Side-chain changes in a nanobody against a putative Se/S carrier protein

A methionine projects from a helix of the target, offering a long, flexible, nonpolar side chain to anything that binds there. The target is a putative Se/S carrier protein-like domain-containing protein from Bacillota, and the binder is a 117-residue nanobody. All structures and binding effects here are computed, not measured.

Target sequence: MSSILAVFRSRAQTLDYVMRLKSNGINAAAVSTPREANVGCGLSAKIGTYDLARARNVLAYCNRSAFVGFFRVENNCGRTYVYPV

Starting nanobody: EVQLVESGGGLVQPGGSLTLSCAASGFTFSIYSMAWYRQAPGKKRELVAFINSGGITIYMDSVKGRFTISRDNAKNSVYLQMNSLRAEDTAVYYCAATDDSTEKESWGQGTLVTVSS

The predicted pose of the binder on its target:
């Protein structure tokens, strides 16, 4: 199972982004940022891989001054792997 | 000066319910985002539920369907209704306020919730 995280260095920007994603009909959640990401504020926006393009469009309307990037998260054999996308 | 005072914590049996309250003062409550966090022994403080100034809510998956955050702007208060409580919900619960324009966070002192038979 894989998913996409949008990572910010600000909890407030993360939560605002999740709310805007939900308002745009995207199934988004607030989740703890995996340590493997080694960036951010500890809270990230989680979205499905098929929603990435829409999620990028929504970000254009947000305060993104603390935005770090989008990352793919994969779980393999009990380990979590995080890749920038 | 922002002040947040939590109340309503206590001992409750598994499956029980509890309502936490947070009384706010020293700021224009209606334009702030509010949240509940919790910290269990040996764990990091984690978000539980969030409500923005417009009333839109976010819940962490661990509490979705069991907990409800709400706010009453006339009473400068935010609430957390906790139903179907489990042992893993045992923690100190903190009320937090965020100024949406500056992103500065203010915290209460916390209220202890213990879920135990």
């Amino acid at each position: 199972m894989s998913s996409i995280l949008a990572v910010f260095r600000s909890r407030a920007q993360t939560l605002d982004y999740v709310m805007r994603l939900k308002s745009n009909g995207i199934n988004a959640a607030a989740v703890s940022t995996p340590r493997e990401a080694n960036v951010g504020c500890g809270l990230s926006a989680k979205i499905g891989t098929y929603d990435l393009a829409r999620a990028r469009n929504v970000l254009a309307y947000c305060n993104r001054s603390a935005f770090v990037g989008f990352f793919r998260v994969e779980n393999n054999c009990g380990r979590t792997y995080v890749y920038p996308v | 000066e922002v002040q947040l005072v939590e109340s309503g914590g206590g001992l409750v049996q598994p499956g029980g319910s509890l309502t936490l309250s947070c009384a706010a003062s020293g700021f224009t409550f209606s334009i702030y985002s509010m949240a509940w966090y919790r910290q269990a022994p040996g764990k990091k403080r984690e978000l539980v539920a969030f409500i923005n100034s417009g009333g839109i809510t976010i819940y962490m998956d661990s509490v979705k369907g069991r907990f409800t955050i709400s706010r009453d702007n006339a009473k400068n208060s935010v609430y957390l209704q906790m139903n179907s409580l489990r042992a893993e919900d045992t923690a100190v619960y903190y009320c937090a306020a965020t100024d949406d324009s500056t992103e500065k966070e203010s915290w209460g002192q916390g209220t202890l919730v213990t879920v135990s038979s």

Residues are numbered sequentially along each chain, without an antibody numbering scheme. At the start, the binder's second recognition loop, CDR2, surrounds that methionine, target Met19, with Phe50, Asn52, Ile56 and Ile58. Binder framework residues Leu47 and Met60 rest against the target's strands. In CDR3, Glu103 hydrogen-bonds to target Ser10 and Gln13, and Glu105 forms a salt bridge with target Arg11. Each mutant is built on the best design so far, called the working design.

1. Between the starting nanobody and the p.Phe50Ala + p.Ile56Ser + p.Ile58Val mutant, the better predicted binder is the mutant, by far. All three CDR2 side chains shrink. Ala50 keeps the phenylalanine's contact with target Leu15 but gives up Met19, Ser56 still meets target Met19, and Val58 covers target Leu15, Val18 and Met19 as isoleucine does. The backbone of binder Thr57 gains a hydrogen bond to target Lys22. Less bulk may let the loop settle against the helix, though no single change can be credited. This mutant becomes the working design.

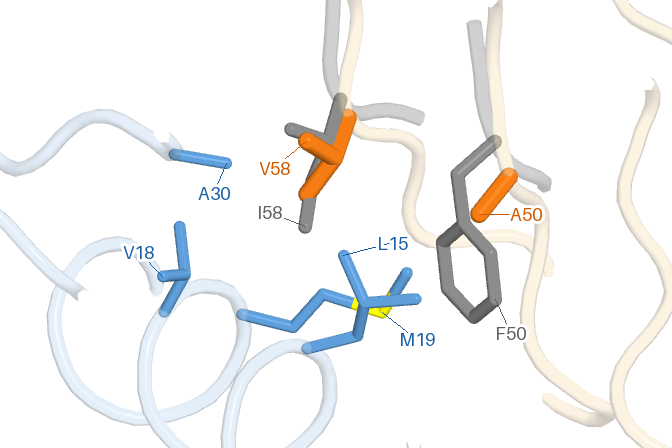
Close-up of p.Ile58Val and p.Phe50Ala, with old side chains gray, new ones orange, and target Leu15, Val18, Met19 and Ala30 blue. Only one of the repeated predictions is pictured each time, with dashes for its possible hydrogen bonds; only those that persist from model to model count as bonds in the text.

2. Predicted affinity for the p.Thr57Ser + p.Thr98Val + p.Glu103Asp mutant falls sharply. In the working design, Thr57 bonds to target Lys22, Thr98 in CDR3 grazes target Ala12, and Glu103 bonds to target Ser10 and Gln13. The mutant cannot be placed reliably, so its contacts are unknown. Aspartate keeps the charge but is one carbon shorter, and lost reach is one possible cause.

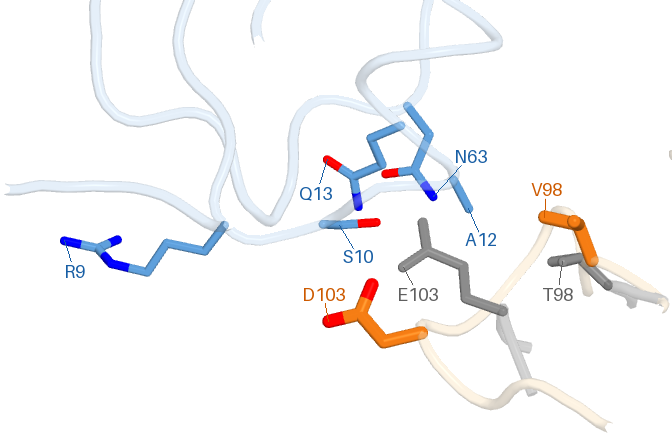
Changes p.Glu103Asp and p.Thr98Val, laid onto the working design's pose, near target Arg9, Ser10, Ala12 and Gln13.

3. With p.Thr57Leu + p.Glu103Gln in place, the binder is predicted to underperform the working design. Leu57 preserves the backbone bond to target Lys22. Gln103 still lies against target Ala12 and bonds to Gln13, but it loses Ser10, and a hydrogen bond from binder framework Tyr37 to target Arg11 also disappears. Glutamine has glutamate's length without its charge, which suggests that the carboxylate matters, although the leucine may share the blame.

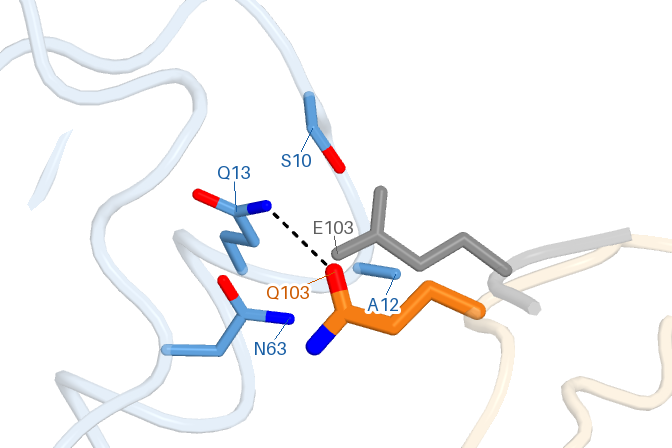
Change p.Glu103Gln beside target Ser10, Ala12, Gln13 and Asn63.

4. The model suggests that p.Thr57Leu + p.Asp100Trp leaves affinity lower than before. Binder Asp100 in CDR3 has no steady partner, whereas Trp100 leans on target Ala12 and Asp16. This time Leu57 loses the backbone bond and only brushes target Met19 and Lys22. A side-chain change can disturb a backbone bond by shifting the loop, and the added tryptophan surface apparently does not compensate.

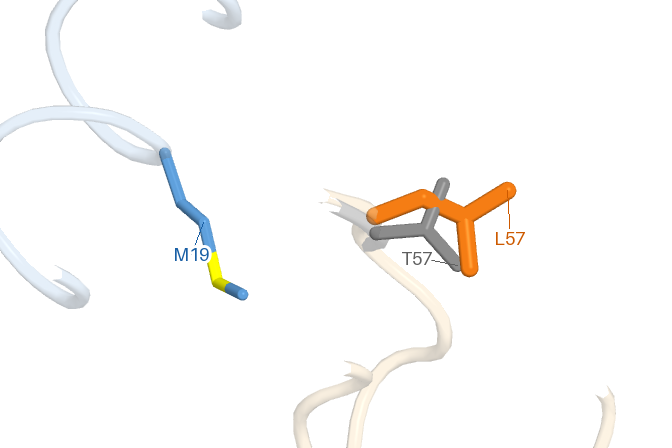
Change p.Thr57Leu beside target Met19.

5. Introduced into the working design, p.Ile51Trp + p.Glu103Leu produces a large loss in predicted binding. No dependable model of the complex emerges. Binder Ile51 hardly reaches target Met19, so a bulky tryptophan there might disturb CDR2 itself. Leucine at binder position 103 cannot make glutamate's side-chain hydrogen bonds to target Ser10 and Gln13. Either change could be responsible.

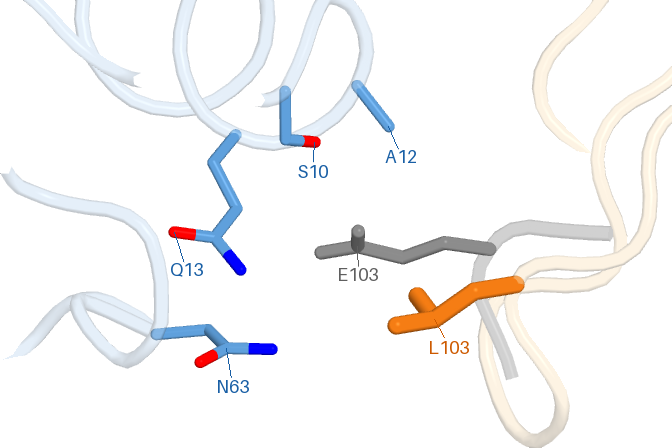
Change p.Glu103Leu, laid onto the working design's pose, with target Ser10, Ala12, Gln13 and Asn63.

6. Built from the working design, the p.Thr57Ile + p.Glu103Asn + p.Glu105Trp mutant is expected to be much the weaker binder. Its position on the target is uncertain. Besides altering the residue that bonds to target Lys22, it removes both CDR3 glutamates. Asn103 is shorter and neutral, and Trp105 cannot form a salt bridge with target Arg11, so the loop plausibly loses its polar anchoring.

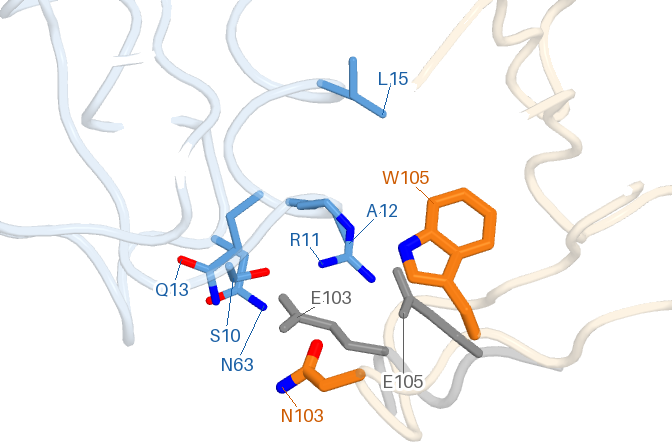
Changes p.Glu103Asn and p.Glu105Trp, laid onto the working design's pose, near target Ser10, Arg11, Ala12 and Gln13.

7. Of the working design and the p.Ala50Phe + p.Ser56Thr + p.Glu103Gly mutant, the working design is by far the better predicted binder. The mutant yields no trustworthy arrangement with the target. Phe50 restores bulk where alanine suffices to touch target Leu15, Thr56 adds a methyl group where serine meets target Met19, and Gly103 has no side chain to offer target Ser10 or Gln13. Crowding in CDR2 may compound the loss in CDR3.

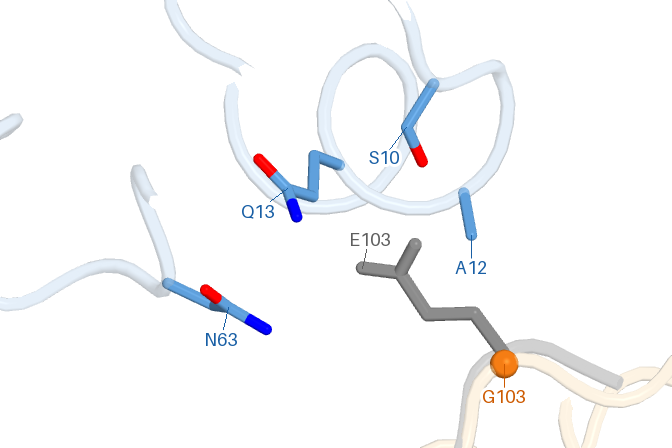
Change p.Glu103Gly, laid onto the working design's pose, with target Ser10, Ala12, Gln13 and Asn63.

8. Computed affinity for the p.Ile31Ser + p.Thr98Leu + p.Glu103Gly mutant drops steeply. Binder position 31, in CDR1, makes no lasting contact in either form. Leu98 meets target Ala12 more fully than threonine, while Gly103 is left with a backbone bond to target Ser10. The backbone of binder Ser101 gains a bond to target Asn63, but binder Asp100 now presses against target Asp16. Repulsion between these acids, together with the missing glutamate, may outweigh the new contacts.

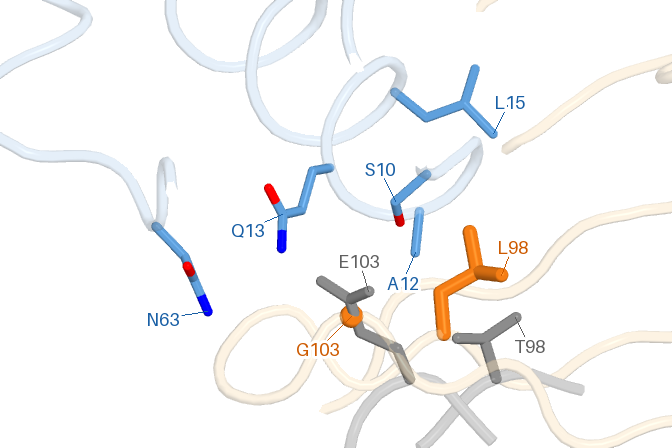
Changes p.Glu103Gly and p.Thr98Leu among target Ser10, Ala12, Gln13, Leu15 and Asn63.

9. With p.Asn52Val + p.Val58Trp + p.Glu103Leu in place, the binder roughly matches the working design in predicted binding, but it sits differently on the target. Binder position 52 moves from target Met19 to Leu15. Trp58 keeps target Met19, leaves Leu15 and Val18, and hydrogen-bonds to Asp16. Leu103 lies on another patch altogether, formed by target Asn27, Ala28, Ala29, Lys46 and Ile47. The tie therefore does not show that leucine suits the glutamate's site, and the working design stays as it is.

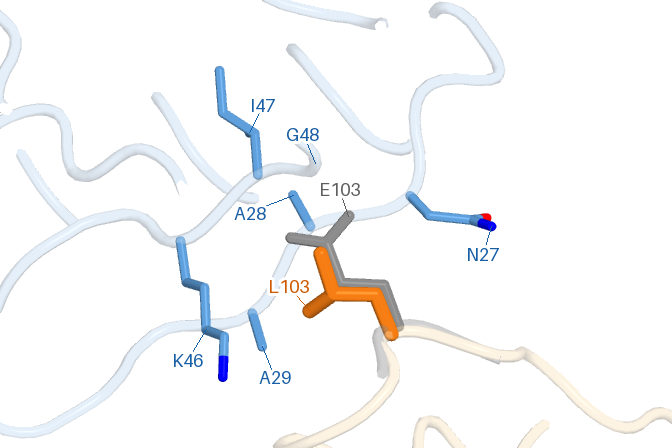
Change p.Glu103Leu, with the old binder laid onto the new pose, near target Asn27, Ala28, Ala29, Lys46 and Ile47.

10. According to the model, p.Ser56Thr + p.Glu103Gly lowers affinity. Thr56 contacts target Met19 as serine does. Gly103 loses the bonds to target Ser10 and Gln13 and only skims Ala12, and binder Tyr37 lets go of target Arg11. These contacts point to the glycine as the likelier cause. Mutant 7 differs only by also carrying Phe50 and suffers a larger loss, which supports a small residue at binder position 50.

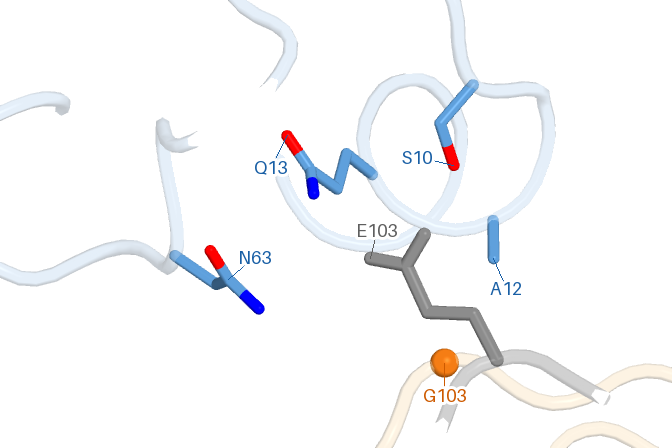
Change p.Glu103Gly beside target Ser10, Ala12, Gln13 and Asn63.

11. Introducing p.Ala50Phe + p.Val58Ile + p.Glu103Gly brings a large loss in modelled binding. The complex is too uncertain for new contacts to be read. The larger starting residues return where binder Ala50 and Val58 fit around target Leu15, and the glutamate that bonds to target Ser10 and Gln13 is gone. As in mutant 7, crowding and lost hydrogen bonds may act together.

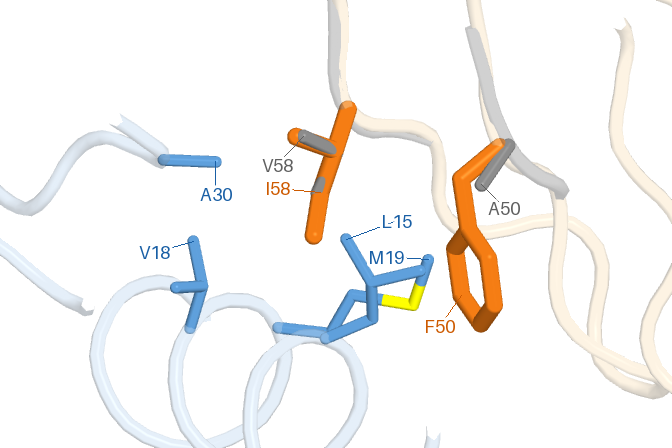
Changes p.Val58Ile and p.Ala50Phe, laid onto the working design's pose, with target Leu15, Val18, Met19 and Ala30.

12. The p.Ile51Met + p.Glu103Ser mutant is predicted to bind far more weakly than the working design it comes from. It too lacks a reliable placement. Binder Ile51 has little contact with target Met19 to lose, whereas Glu103 bridges target Ser10 and Gln13. Serine can hydrogen-bond but is probably too short for that role, although an effect of Met51 on the binder's own shape cannot be excluded.

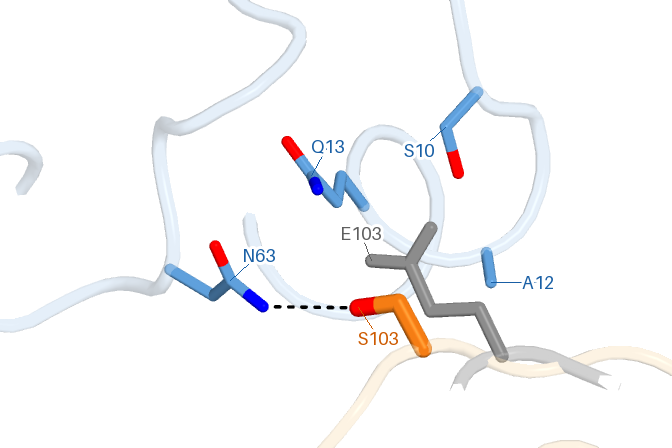
Change p.Glu103Ser with target Ser10, Ala12, Gln13 and Asn63.

13. Between the working design and the p.Ser56Ile + p.Asp100Gln mutant, the better predicted binder is the mutant. Ser56 reaches only target Met19, while Ile56, the starting residue, now extends along Met19, Lys22 and Ser23. Gln100 lightly touches target Ala12 and Asp16, where aspartate has no steady contact. Broader nonpolar coverage of the helix and removal of a negative charge near target Asp16 could each help. Both changes are carried into the new working design.

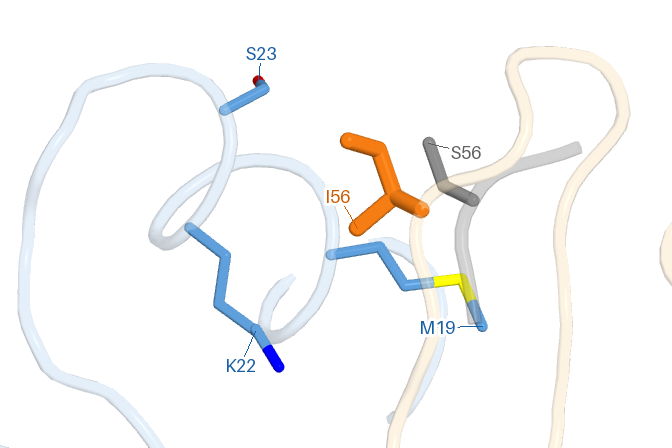
Change p.Ser56Ile beside target Met19, Lys22 and Ser23.

14. Predicted affinity for the p.Thr57Tyr + p.Glu103Ile mutant goes down. Tyr57 loses the backbone bond to target Lys22 and merely grazes it. Ile103 lies against target Ala12, Gln13, Asp16 and Asn63 but makes no hydrogen bonds. Binder Ala50 and Glu105 gain contact with target Met19 and Ala12, respectively, while binder Tyr37 loses its bond to target Arg11. Wider contact seems a poor substitute for these polar links.

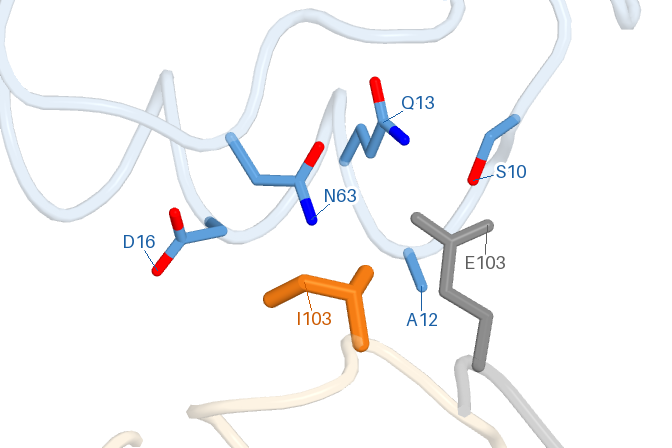
Change p.Glu103Ile among target Ser10, Ala12, Gln13, Asp16 and Asn63.

15. The model suggests that p.Ile56Thr + p.Thr57Leu + p.Glu103Gly leaves affinity far lower than before. Thr56 keeps target Met19 and Lys22 and hydrogen-bonds to Ser23, and binder Glu105 gains contact with target Ala12. However, Leu57 and Gly103 lose their predecessors' hydrogen bonds, binder Tyr37 releases target Arg11, and binder Val58 leaves target Val18. Loosening both loops at once may explain the size of the drop.

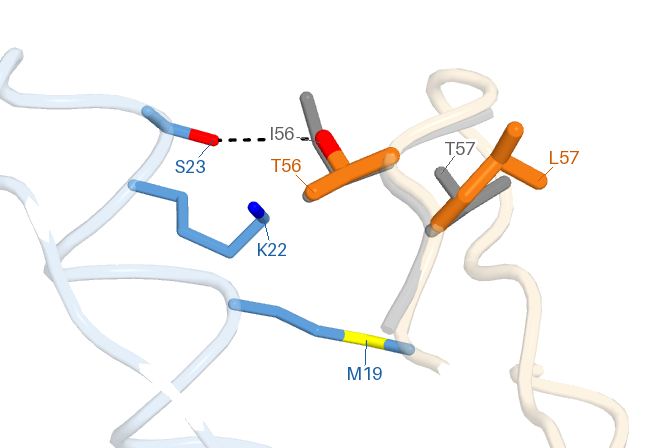
Changes p.Ile56Thr and p.Thr57Leu beside target Met19, Lys22 and Ser23.

16. Introduced into the working design, p.Ile51Arg + p.Asn52Asp + p.Glu103Asp produces a loss in predicted binding. Arg51 remains at the fringe of target Met19, and Asp52 rests on it as asparagine does. Asp103 bonds to target Asn63 in place of Ser10 and Gln13, and the bonds from binder Tyr37 and Thr57 to target Arg11 and Lys22 disappear. As in mutant 2, charge without glutamate's length appears insufficient, though neither mutant isolates that change.

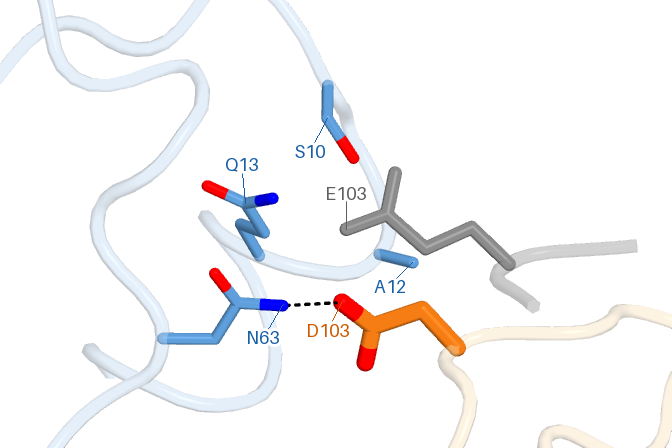
Change p.Glu103Asp beside target Ser10, Ala12, Gln13 and Asn63.

The best design overall is mutant 13, which differs from the start by p.Phe50Ala + p.Ile58Val + p.Asp100Gln. It is predicted to bind far better than the starting nanobody, and its interface is modelled with moderate confidence.

Final nanobody: EVQLVESGGGLVQPGGSLTLSCAASGFTFSIYSMAWYRQAPGKKRELVAAINSGGITVYMDSVKGRFTISRDNAKNSVYLQMNSLRAEDTAVYYCAATDQSTEKESWGQGTLVTVSS

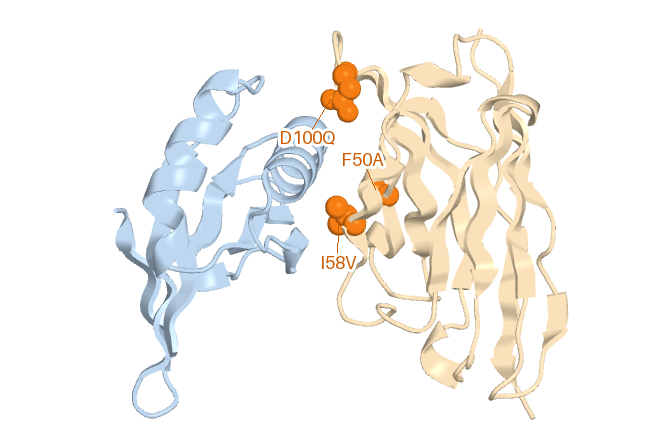
The whole final complex, with the target pale blue, the binder pale orange, and side chains that differ from the start as orange spheres.

Against the target helix bearing Leu15, Val18 and Met19, the predictions favor compact nonpolar side chains, with alanine at binder position 50 and valine at 58. Position 56 has room for isoleucine, which reaches target Lys22 and Ser23, and it is favored together with a neutral glutamine at position 100, near target Asp16. The favored design also keeps Asn52 against target Met19 and Thr57 with its backbone bond to target Lys22. Binder Leu47 and Met60 provide nonpolar contact with the target's strands, although no mutant tests them.

At the polar end of the site, the predictions favor glutamate at binder position 103, with the length and charge to engage target Ser10 and Gln13. Every mutant replacing it, always alongside other changes, fares worse or ties in a different pose. Binder Glu105 and Tyr37 supply an acid and a hydroxyl for target Arg11. The predictions argue against a bulky ring at binder position 50, an acid pressed against target Asp16, and trading the hydrogen bonds of binder positions 57 and 103 for extra nonpolar contact.